The target is a NUDIX domain-containing protein from Bacteroidales, or possibly one domain of it. The site centers on a strand running through Cys99, Phe100 and Val101 and the loop leading into it. Around these lie a second strand carrying Tyr119 to Val122 and helices bearing Phe80 and Lys174.

Target sequence: MKTSPHEMFPVVDTDGNVIGSATRGECHSGSKILHPVVHLHVVSDDGSLLLQKRALSKDIQPGRWDTAVGGHVDCGETPFQAVLREAAEELGIDAAGACFVGRYVFESSIERELVHTFYIVVEKHEFTADFAADEIDEVRFWTQEELRAAAGGGLLTENFEMEFERILPDILKKI

Starting binder: QEEEEEREELLARLVRVLRQFAHWQRAEAEEEAAAAGESPAQRRQREENQEENRAVRREGLRRLMEMLQ

Backbone model:
Amino acid sequence: MKTSPHEMFPVVDTDGNVIGSATRGECHSGSKILHPVVHLHVVSDDGSLLLQKRALSKDIQPGRWDTAVGGHVDCGETPFQAVLREAAEELGIDAAGACFVGRYVFESSIERELVHTFYIVVEKHEFTADFAADEIDEVRFWTQEELRAAAGGGLLTENFEMEFERILPDILKKI
Amino acid sequence: QEEEEEREELLARLVRVLRQFAHWQRAEAEEEAAAAGESPAQRRQREENQEENRAVRREGLRRLMEMLQ
């Protein structure tokens, strides 16, 4: 169960070295224990981005459009292994060819995450996803113009907007 | 018939991964071409990211080779 308060997360320093472990409850209790997560952006040849619409049942930012894949790194797992697992679980896609972009600390009122950002390039018209309908209401590609128009309007998750603004421009130049 | 479908899926995965590797090679070349004038801190960050990408690429290749037996 992805939401169990007893689920164990690795605890890391800002360089990503594992220094311990803590429960999900401890990590999300305002303690701000630094734990690793992954984000995978799915980018098409034409520069559009696949986003997932968070299910209305989600506790955090329900119904907002989010990064194509995201999730926690499990104990004993590298960030890349987590990307592979989460991509398969959430979208039914193979992320073996993903490219690592970088890592940074993200802090909110309830948690601190060490985010590991990856991307993969796909051909839009050949792309299919078998997404996890209990967590995801919809997936679709957004043009960069659509995303710029939507930014700041409450349609996108805060993490995605930050990455779209600060990280994705360098990625999209390479497409 | 099930074996043929599995082989077709594996070949499609292989093609997708190889396309990603070609993208990575282009991206690294562009990063090196754009490196003129970078600070020592920027160079360290680029080199660290490239090193991590090589490790990711090696792991992706290892998984592909395992699927091919």
């Amino acid at each position: 169960m992805k939401t169990s308060p007893h689920e164990m997360f690795p605890v890391v320093d800002t360089d990503g070295n594992v220094i311990g472990s803590a429960t999900r409850g401890e990590c999300h209790s305002g303690s701000k224990i630094l734990h690793p997560v992954v984000h995978l952006h799915v980018v098409s040849d034409d520069g559009s981005l696949l986003l997932q619409k968070r299910a209305l049942s989600k506790d955090i930012q329900p119904g907002r459009w989010d990064t194509a894949v995201g999730g926690h790194v499990d104990c004993g797992e590298t960030p890349f292994q987590a990307v592979l697992r989460e991509a398969a679980e959430e979208l039914g896609i193979d992320a073996a060819g993903a490219c690592f972009v970088g890592r940074y600390v993200f802090e909110s009122s309830i948690e601190r995450e060490l985010v590991h950002t990856f991307y993969i390039v796909v051909e839009k018209h050949e792309f299919t996803a078998d997404f996890a309908a209990d967590e995801i209401d919809e997936v679709r590609f957004w043009t960069q113009e659509e995303l710029r128009a939507a930014a700041g309007g409450g349609l996108l998750t805060e993490n995605f907007e930050m990455e779209f603004e600060r990280i994705l421009p360098d990625i999209l130049k390479k497409i | 018939q099930e074996e043929e479908e599995e082989r077709e899926e594996l070949l499609a995965r292989l093609v997708r991964v190889l396309r990603q590797f070609a993208h990575w090679q282009r991206a690294e070349a562009e990063e090196e071409a754009a490196a003129a004038g970078e600070s020592p801190a920027q160079r360290r960050q680029r080199e660290e990211n490239q090193e991590e990408n090589r490790a990711v690429r090696r792991e992706g290749l290892r998984r592909l080779m395992e699927m091919l037996q």

The binder is a 69-residue miniprotein that meets the site with two helices. Below, residues numbered 80 or higher are the target's, and the rest are the binder's. Each candidate is compared with the baseline, meaning the best design so far. Nothing here is measured: the structures are computed, and each outcome reflects how a structure prediction model rates the interface.

The first candidate has histidine in place of Arg13 and leucine in place of Arg63, and it ranks about level with the baseline. On the binder's first helix, Arg13 forms a salt bridge with the target's Asp94, which histidine replaces with a hydrogen bond and some packing. On the second helix, Arg63 rests against Leu84, which leucine only grazes. Arg19 also loses its salt bridges to Glu123 and Glu126, so these charge pairs seem dispensable. The starting design stays.

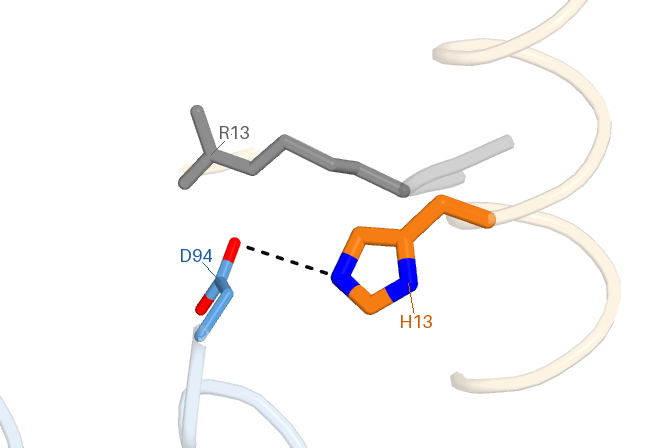
Histidine in place of Arg13 beside Asp94, with the old side chain in gray, the new one in orange and target residues in blue. Throughout, dashed lines are the polar contacts of just the one model drawn; the description keeps to bonds found in a majority of the models.

With serine in place of Arg13 and arginine in place of His23, predicted binding is essentially unchanged. Serine hardly reaches Asp94. His23, on the first helix, hydrogen-bonds to Tyr119 and lies against Tyr119, Val121 and Lys174, while arginine keeps only the Val121 contact. The contacts don't explain why that loss is tolerated, and the baseline holds.

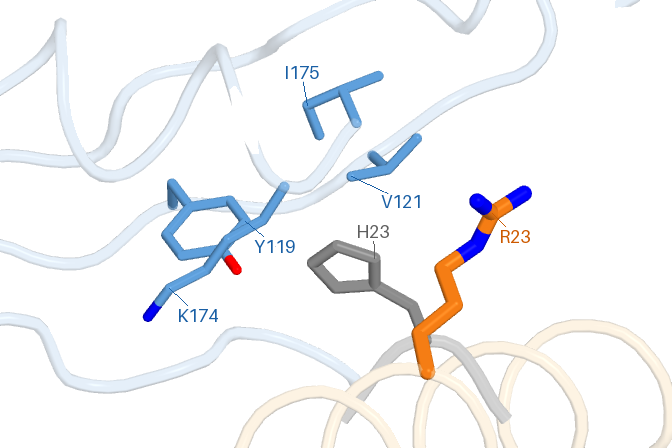
Arginine in place of His23, with the target's Tyr119, Val121, Lys174 and Ile175.

Glutamate in place of Arg13, together with alanine in place of Glu59, also leaves the ranking about where it was. The salt bridge to Asp94 gives way to two neighboring negative charges, which suggests that charge matters little at this spot. On the second helix, alanine touches Phe80 as Glu59 does. Neither edit is kept.

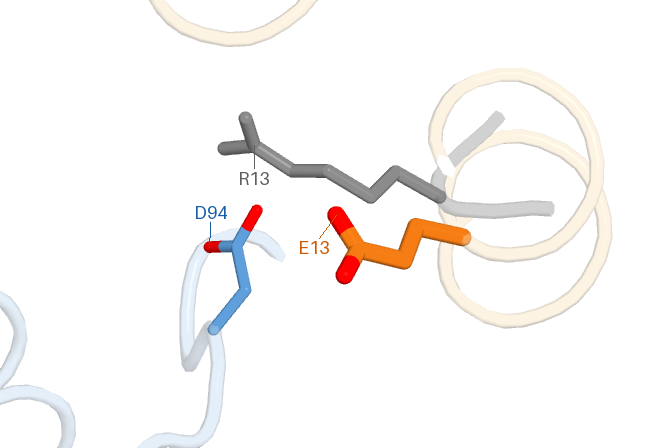
Glutamate in place of Arg13, next to the target's Asp94.

A candidate with isoleucine in place of Ala22 and glutamate in place of Val56 is expected to be a weaker binder. The model cannot place it with confidence, so only the old contacts offer clues. Ala22 has no consistent contact with the target, whereas Val56 sits against Phe80. Pushing a carboxylate onto that aromatic surface is the likelier problem, and the baseline stands.

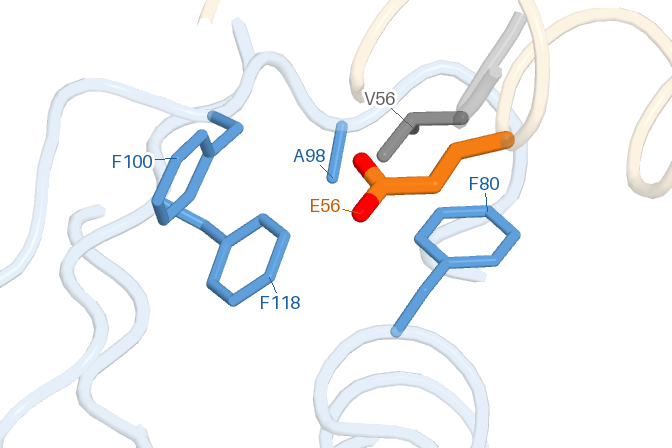
Glutamate in place of Val56, with the target's Phe80, Ala98, Phe100 and Phe118.

Aspartate in place of Asn49 and aspartate in place of Glu59 are together predicted to diminish binding sharply, leaving no reliable pose. Asn49, on the second helix, hydrogen-bonds to the backbone of Val101. Its amide can donate a hydrogen bond, which a carboxylate cannot. That may contribute, though so may bringing the charge at position 59 closer to the helix beside Phe80. Both edits are dropped.

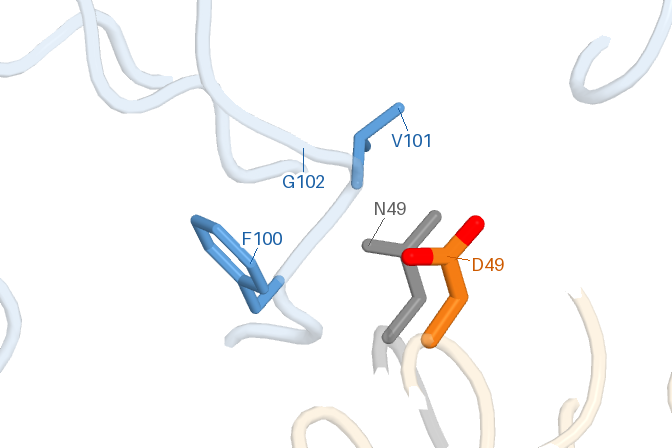
Aspartate in place of Asn49, near the target's Phe100, Val101 and Gly102.

Next come aspartate in place of Glu52 and alanine in place of Glu59. This candidate ranks far lower, and its placement is uncertain. In the baseline, Glu52 lies across Phe100 and forms a salt bridge with Arg103. Since alanine at 59 is tolerated in an earlier pairing, suspicion falls on aspartate, which has less carbon to lay on the ring and suits a helix less well. The baseline is unchanged.

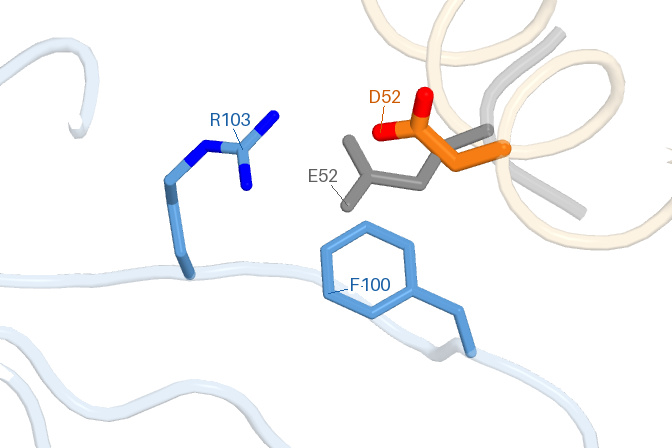
Aspartate in place of Glu52 near the target's Phe100 and Arg103, with the variant laid onto the earlier design's pose.

With histidine in place of Arg19 and aspartate in place of Arg63, the design is less likely to bind, by the model, and has no dependable pose. Arg19 pairs with Glu123 and Glu126, and Arg63 leans on Leu84. The first candidate gives up most of this at no apparent cost, so lost contacts alone don't explain the drop. This pair is set aside.

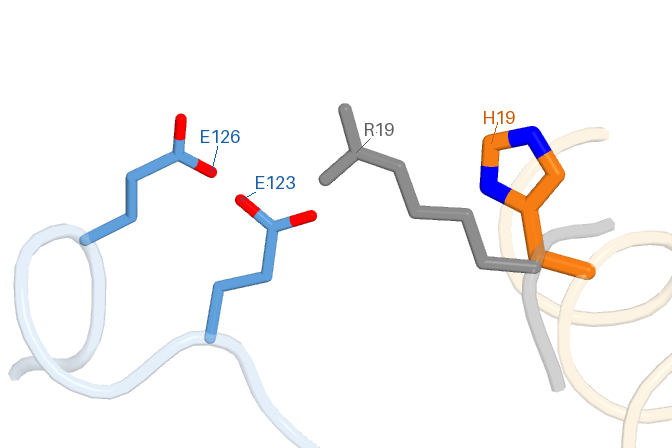
Histidine in place of Arg19, with the target's Glu123 and Glu126.

Glutamine in place of Trp24, combined with lysine in place of Glu31, is expected to make a much weaker binder, one the model cannot dock confidently. Both positions are on the first helix. Trp24 covers Gly97, Ala98 and Cys99 and hydrogen-bonds to the Gly97 backbone. Glu31 forms a salt bridge with Lys174, which lysine could turn into repulsion. Either edit might be responsible, and neither is carried forward.

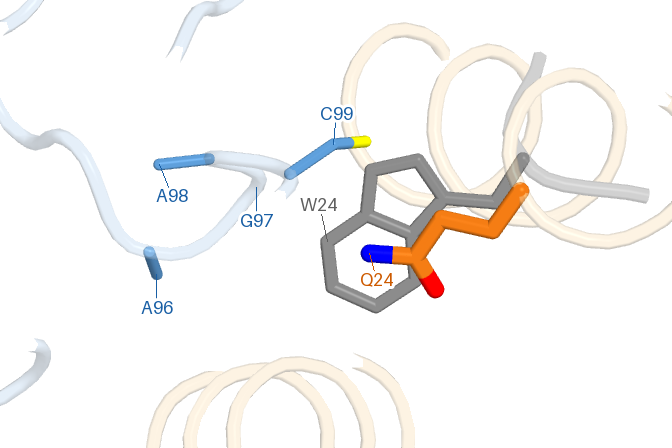
Glutamine in place of Trp24, with the target's Ala96, Gly97, Ala98 and Cys99.

Valine in place of Ala27 and valine in place of Gly60 are predicted to boost binding greatly. Position 27 rests against Lys174 before and after, now with more nonpolar surface to offer the lysine's carbon chain. Gly60 scarcely meets Phe80 and Ala96, whereas valine packs against both. Filling that gap, and removing a flexible glycine from the second helix, plausibly helps, though the credit cannot be divided. Arg26 also gains a hydrogen bond to the Lys174 backbone, and Glu59 gains one to Gln81. This becomes the baseline.

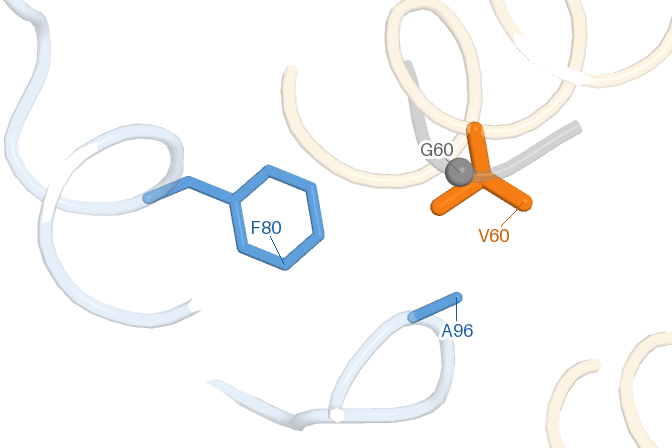
Valine in place of Gly60, with the target's Phe80 and Ala96.

The next candidate carries serine in place of Glu59 and isoleucine in place of Val60, and it ranks far lower. Serine gives up Glu59's contacts with Phe80 and Gln81. Isoleucine still meets Phe80 but loses Ala96, and Arg63 comes away from Leu84. The larger side chain may fit this space poorly, or serine may weaken the helix. The baseline keeps Glu59 and Val60.

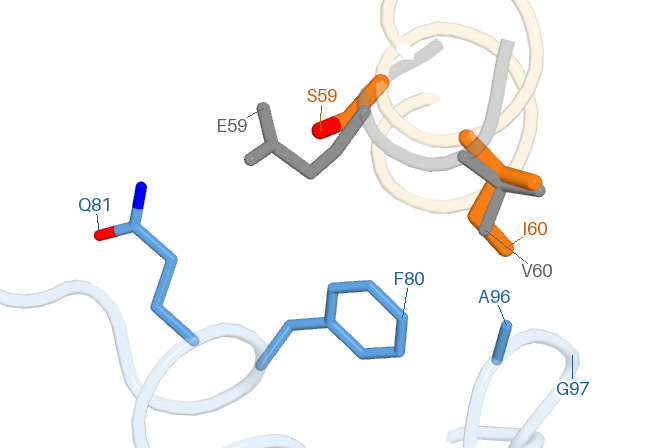
Isoleucine in place of Val60 and serine in place of Glu59, with the target's Phe80, Gln81, Ala96 and Gly97.

With glutamine in place of Trp24 and glutamate in place of Asn49, the design is expected to be a much stronger binder. In this baseline, Trp24 only packs against Cys99. Glutamine keeps that contact and adds hydrogen bonds to the backbone of Gly97 and Ala98, a natural job for an amide. Glu49 stays on Phe100 but loses asparagine's hold on Val101. Elsewhere, Gln20 picks up Ile120 and Phe21 picks up Gly97, while Glu59 and Arg63 lose their contacts.

Glutamine looks like the useful edit. Its earlier poor showing may therefore reflect the accompanying Lys31, or the absence of the two valines. Both edits pass into the new baseline.

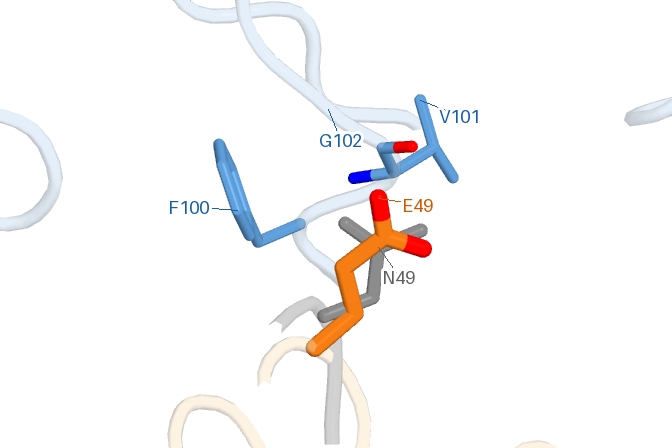
Glutamate in place of Asn49, near the target's Phe100, Val101 and Gly102.

Arginine in place of Gln20 and phenylalanine in place of His23 make the design far less likely to bind, by the model. Gln20, on the first helix, hydrogen-bonds to the Val121 backbone, but arginine bonds to the backbone of Asp94 and Ala96 instead. Phenylalanine preserves histidine's packing without the hydrogen bond to Tyr119. The binder shifts, and Gln24 loses its bond to Ala98. Because an earlier candidate tolerates losing the Tyr119 bond, Arg20 is the stronger suspect. The baseline stays.

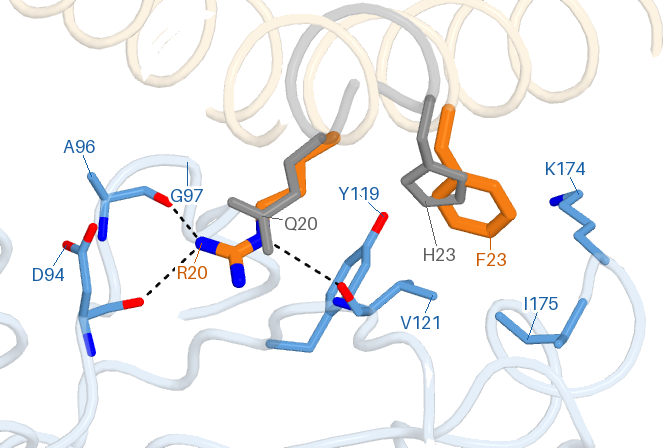
Phenylalanine in place of His23 and arginine in place of Gln20, with target residues including Asp94, Ala96, Tyr119 and Val121.

A candidate with tyrosine in place of Arg13 and glutamate in place of Gln24 ranks much lower. Tyrosine trades the Asp94 salt bridge for packing on Asp94 and Ala96. Glutamate remains against Cys99 but loses both backbone hydrogen bonds, and Gln20 switches its own bond from Val121 to Gly97. Position 13 has been forgiving, so the missing amide at 24 is the more plausible cause. Neither edit is retained.

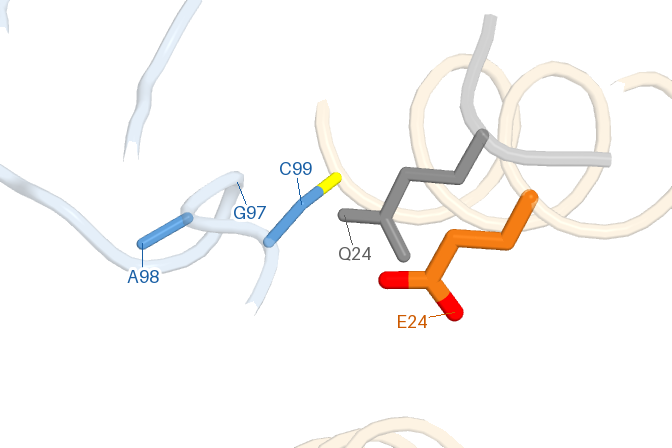
Glutamate in place of Gln24, with the target's Gly97, Ala98 and Cys99.

Phenylalanine in place of Gln24 and tryptophan in place of Asn53 are predicted to diminish binding severely, and no trustworthy pose emerges. Asn53, on the second helix, lies against Cys99 and Phe100 and hydrogen-bonds to the Phe100 backbone. The pair thus removes two amides that grip the same stretch of target backbone, and the bulky rings may also crowd it. The baseline keeps both amides.

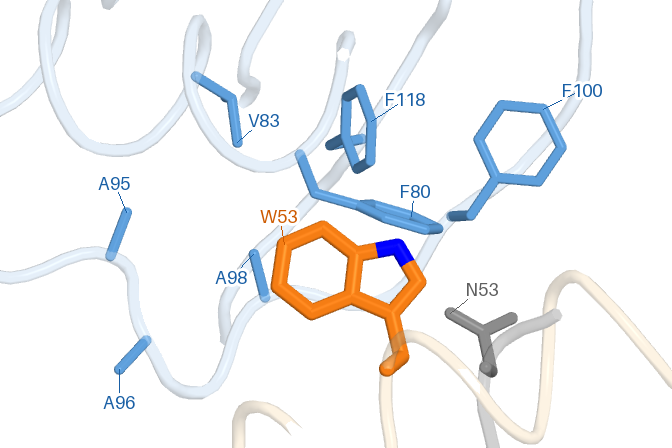
Tryptophan in place of Asn53, with target residues including Phe80, Ala98, Phe100 and Phe118.

With asparagine in place of Glu49 and isoleucine in place of Glu52, the candidate is expected to be a stronger binder. Asparagine keeps the Phe100 contact and restores the hydrogen bond to the Val101 backbone. Isoleucine gives up the Arg103 salt bridge but offers Phe100 a fully nonpolar partner. Arg19 also regains its salt bridge to Glu123. Either edit could account for the gain, and both enter the baseline.

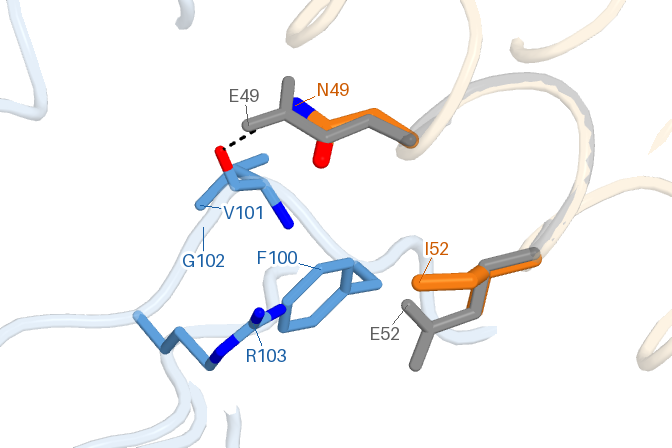
Asparagine in place of Glu49 and isoleucine in place of Glu52, with the target's Phe100, Val101, Gly102 and Arg103.

Aspartate in place of Asn49, along with glutamate in place of Ile52, ranks lower. Aspartate loses the Val101 hydrogen bond and only brushes Phe100 and Val101, while Asn53 slips off Cys99. Glutamate stays on Phe100 and recovers the Arg103 salt bridge, which apparently does not compensate. This stretch seems to prefer neutral partners, and the baseline holds.

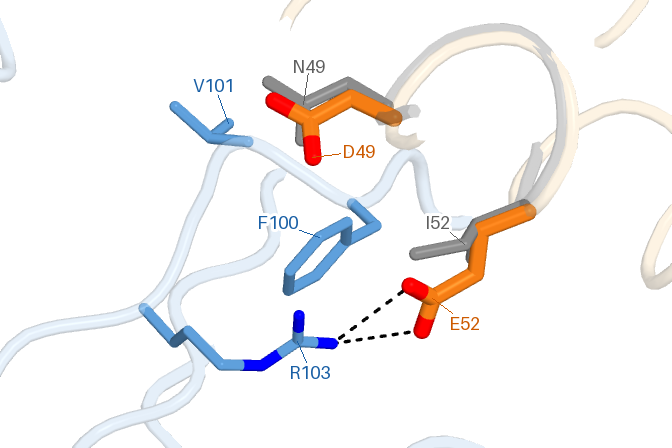
Aspartate in place of Asn49 and glutamate in place of Ile52, with the target's Phe100, Val101 and Arg103.

Given glutamate in place of Gln24 and leucine in place of Glu30, the design is much less likely to bind, by the model. Leucine, on the first helix, packs against Lys174, which Glu30 hardly contacts. Glutamate again loses the bonds to Gly97 and Ala98. Seeing the same loss with a different partner edit strengthens the inference that this backbone needs a hydrogen-bond donor. Both edits are discarded.

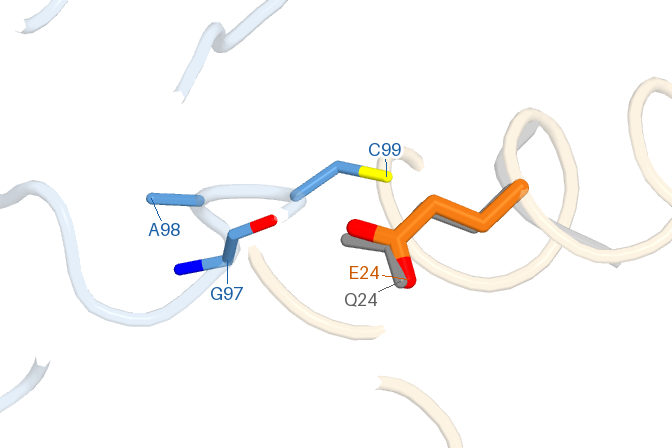
Glutamate in place of Gln24, shown against the target's Gly97, Ala98 and Cys99.

Leucine in place of Ile52 and histidine in place of Val60 are expected to give a far weaker binder. Leucine packs against Phe100 as isoleucine does. Histidine touches Ala96 but loses valine's contact with Phe80, and Arg19's salt bridge to Glu123 disappears. A larger, polar ring probably suits the space beside Phe80 badly, although leucine's share is unknown. The baseline remains.

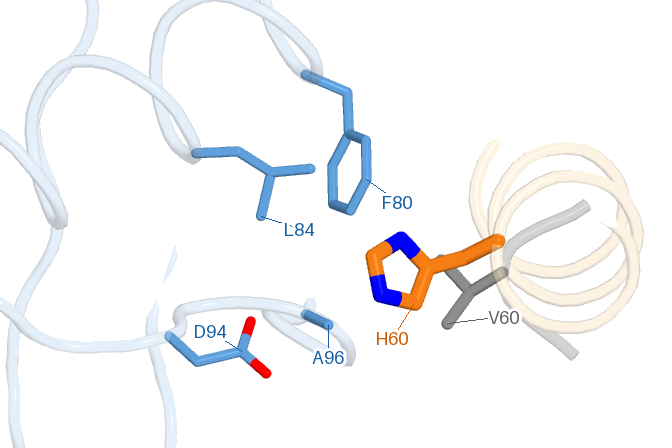
Histidine in place of Val60, with the target's Phe80, Leu84, Asp94 and Ala96.

The best design overall is that baseline, which ranks far above the start and has a confidently predicted interface. It carries glutamine in place of Trp24, valine in place of Ala27, isoleucine in place of Glu52 and valine in place of Gly60. Position 49 is back to its original asparagine.

Final binder: QEEEEEREELLARLVRVLRQFAHQQRVEAEEEAAAAGESPAQRRQREENQEINRAVRREVLRRLMEMLQ

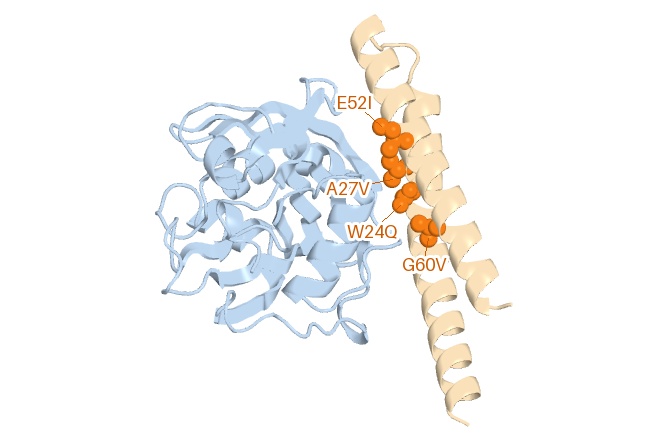
The whole final complex, with the target in pale blue, the binder in pale orange and the side chains that differ from the start as orange spheres.

For this target, the predictions favor neutral amides along its exposed backbone: Gln20 at Val121, Gln24 at Gly97 and Ala98, Asn53 at Phe100 and Asn49 at Val101. Around them, they favor compact nonpolar side chains, with Val56 and Val60 on Phe80, Ile52 on Phe100 and Val27 against Lys174. His23 adds a hydrogen bond to Tyr119, though arginine is tolerated there. Most salt bridges appear expendable, especially the one from position 13, but Glu31's pairing with Lys174 may be worth keeping.

The predictions argue against glutamate at 24 or 56, aspartate at 49 or 52, arginine at 20, lysine at 31, tryptophan at 53 and side chains larger than valine at 60. Since every edit comes paired with another, these preferences are inferences, best supported where a pattern repeats, as it does for the amide at 24.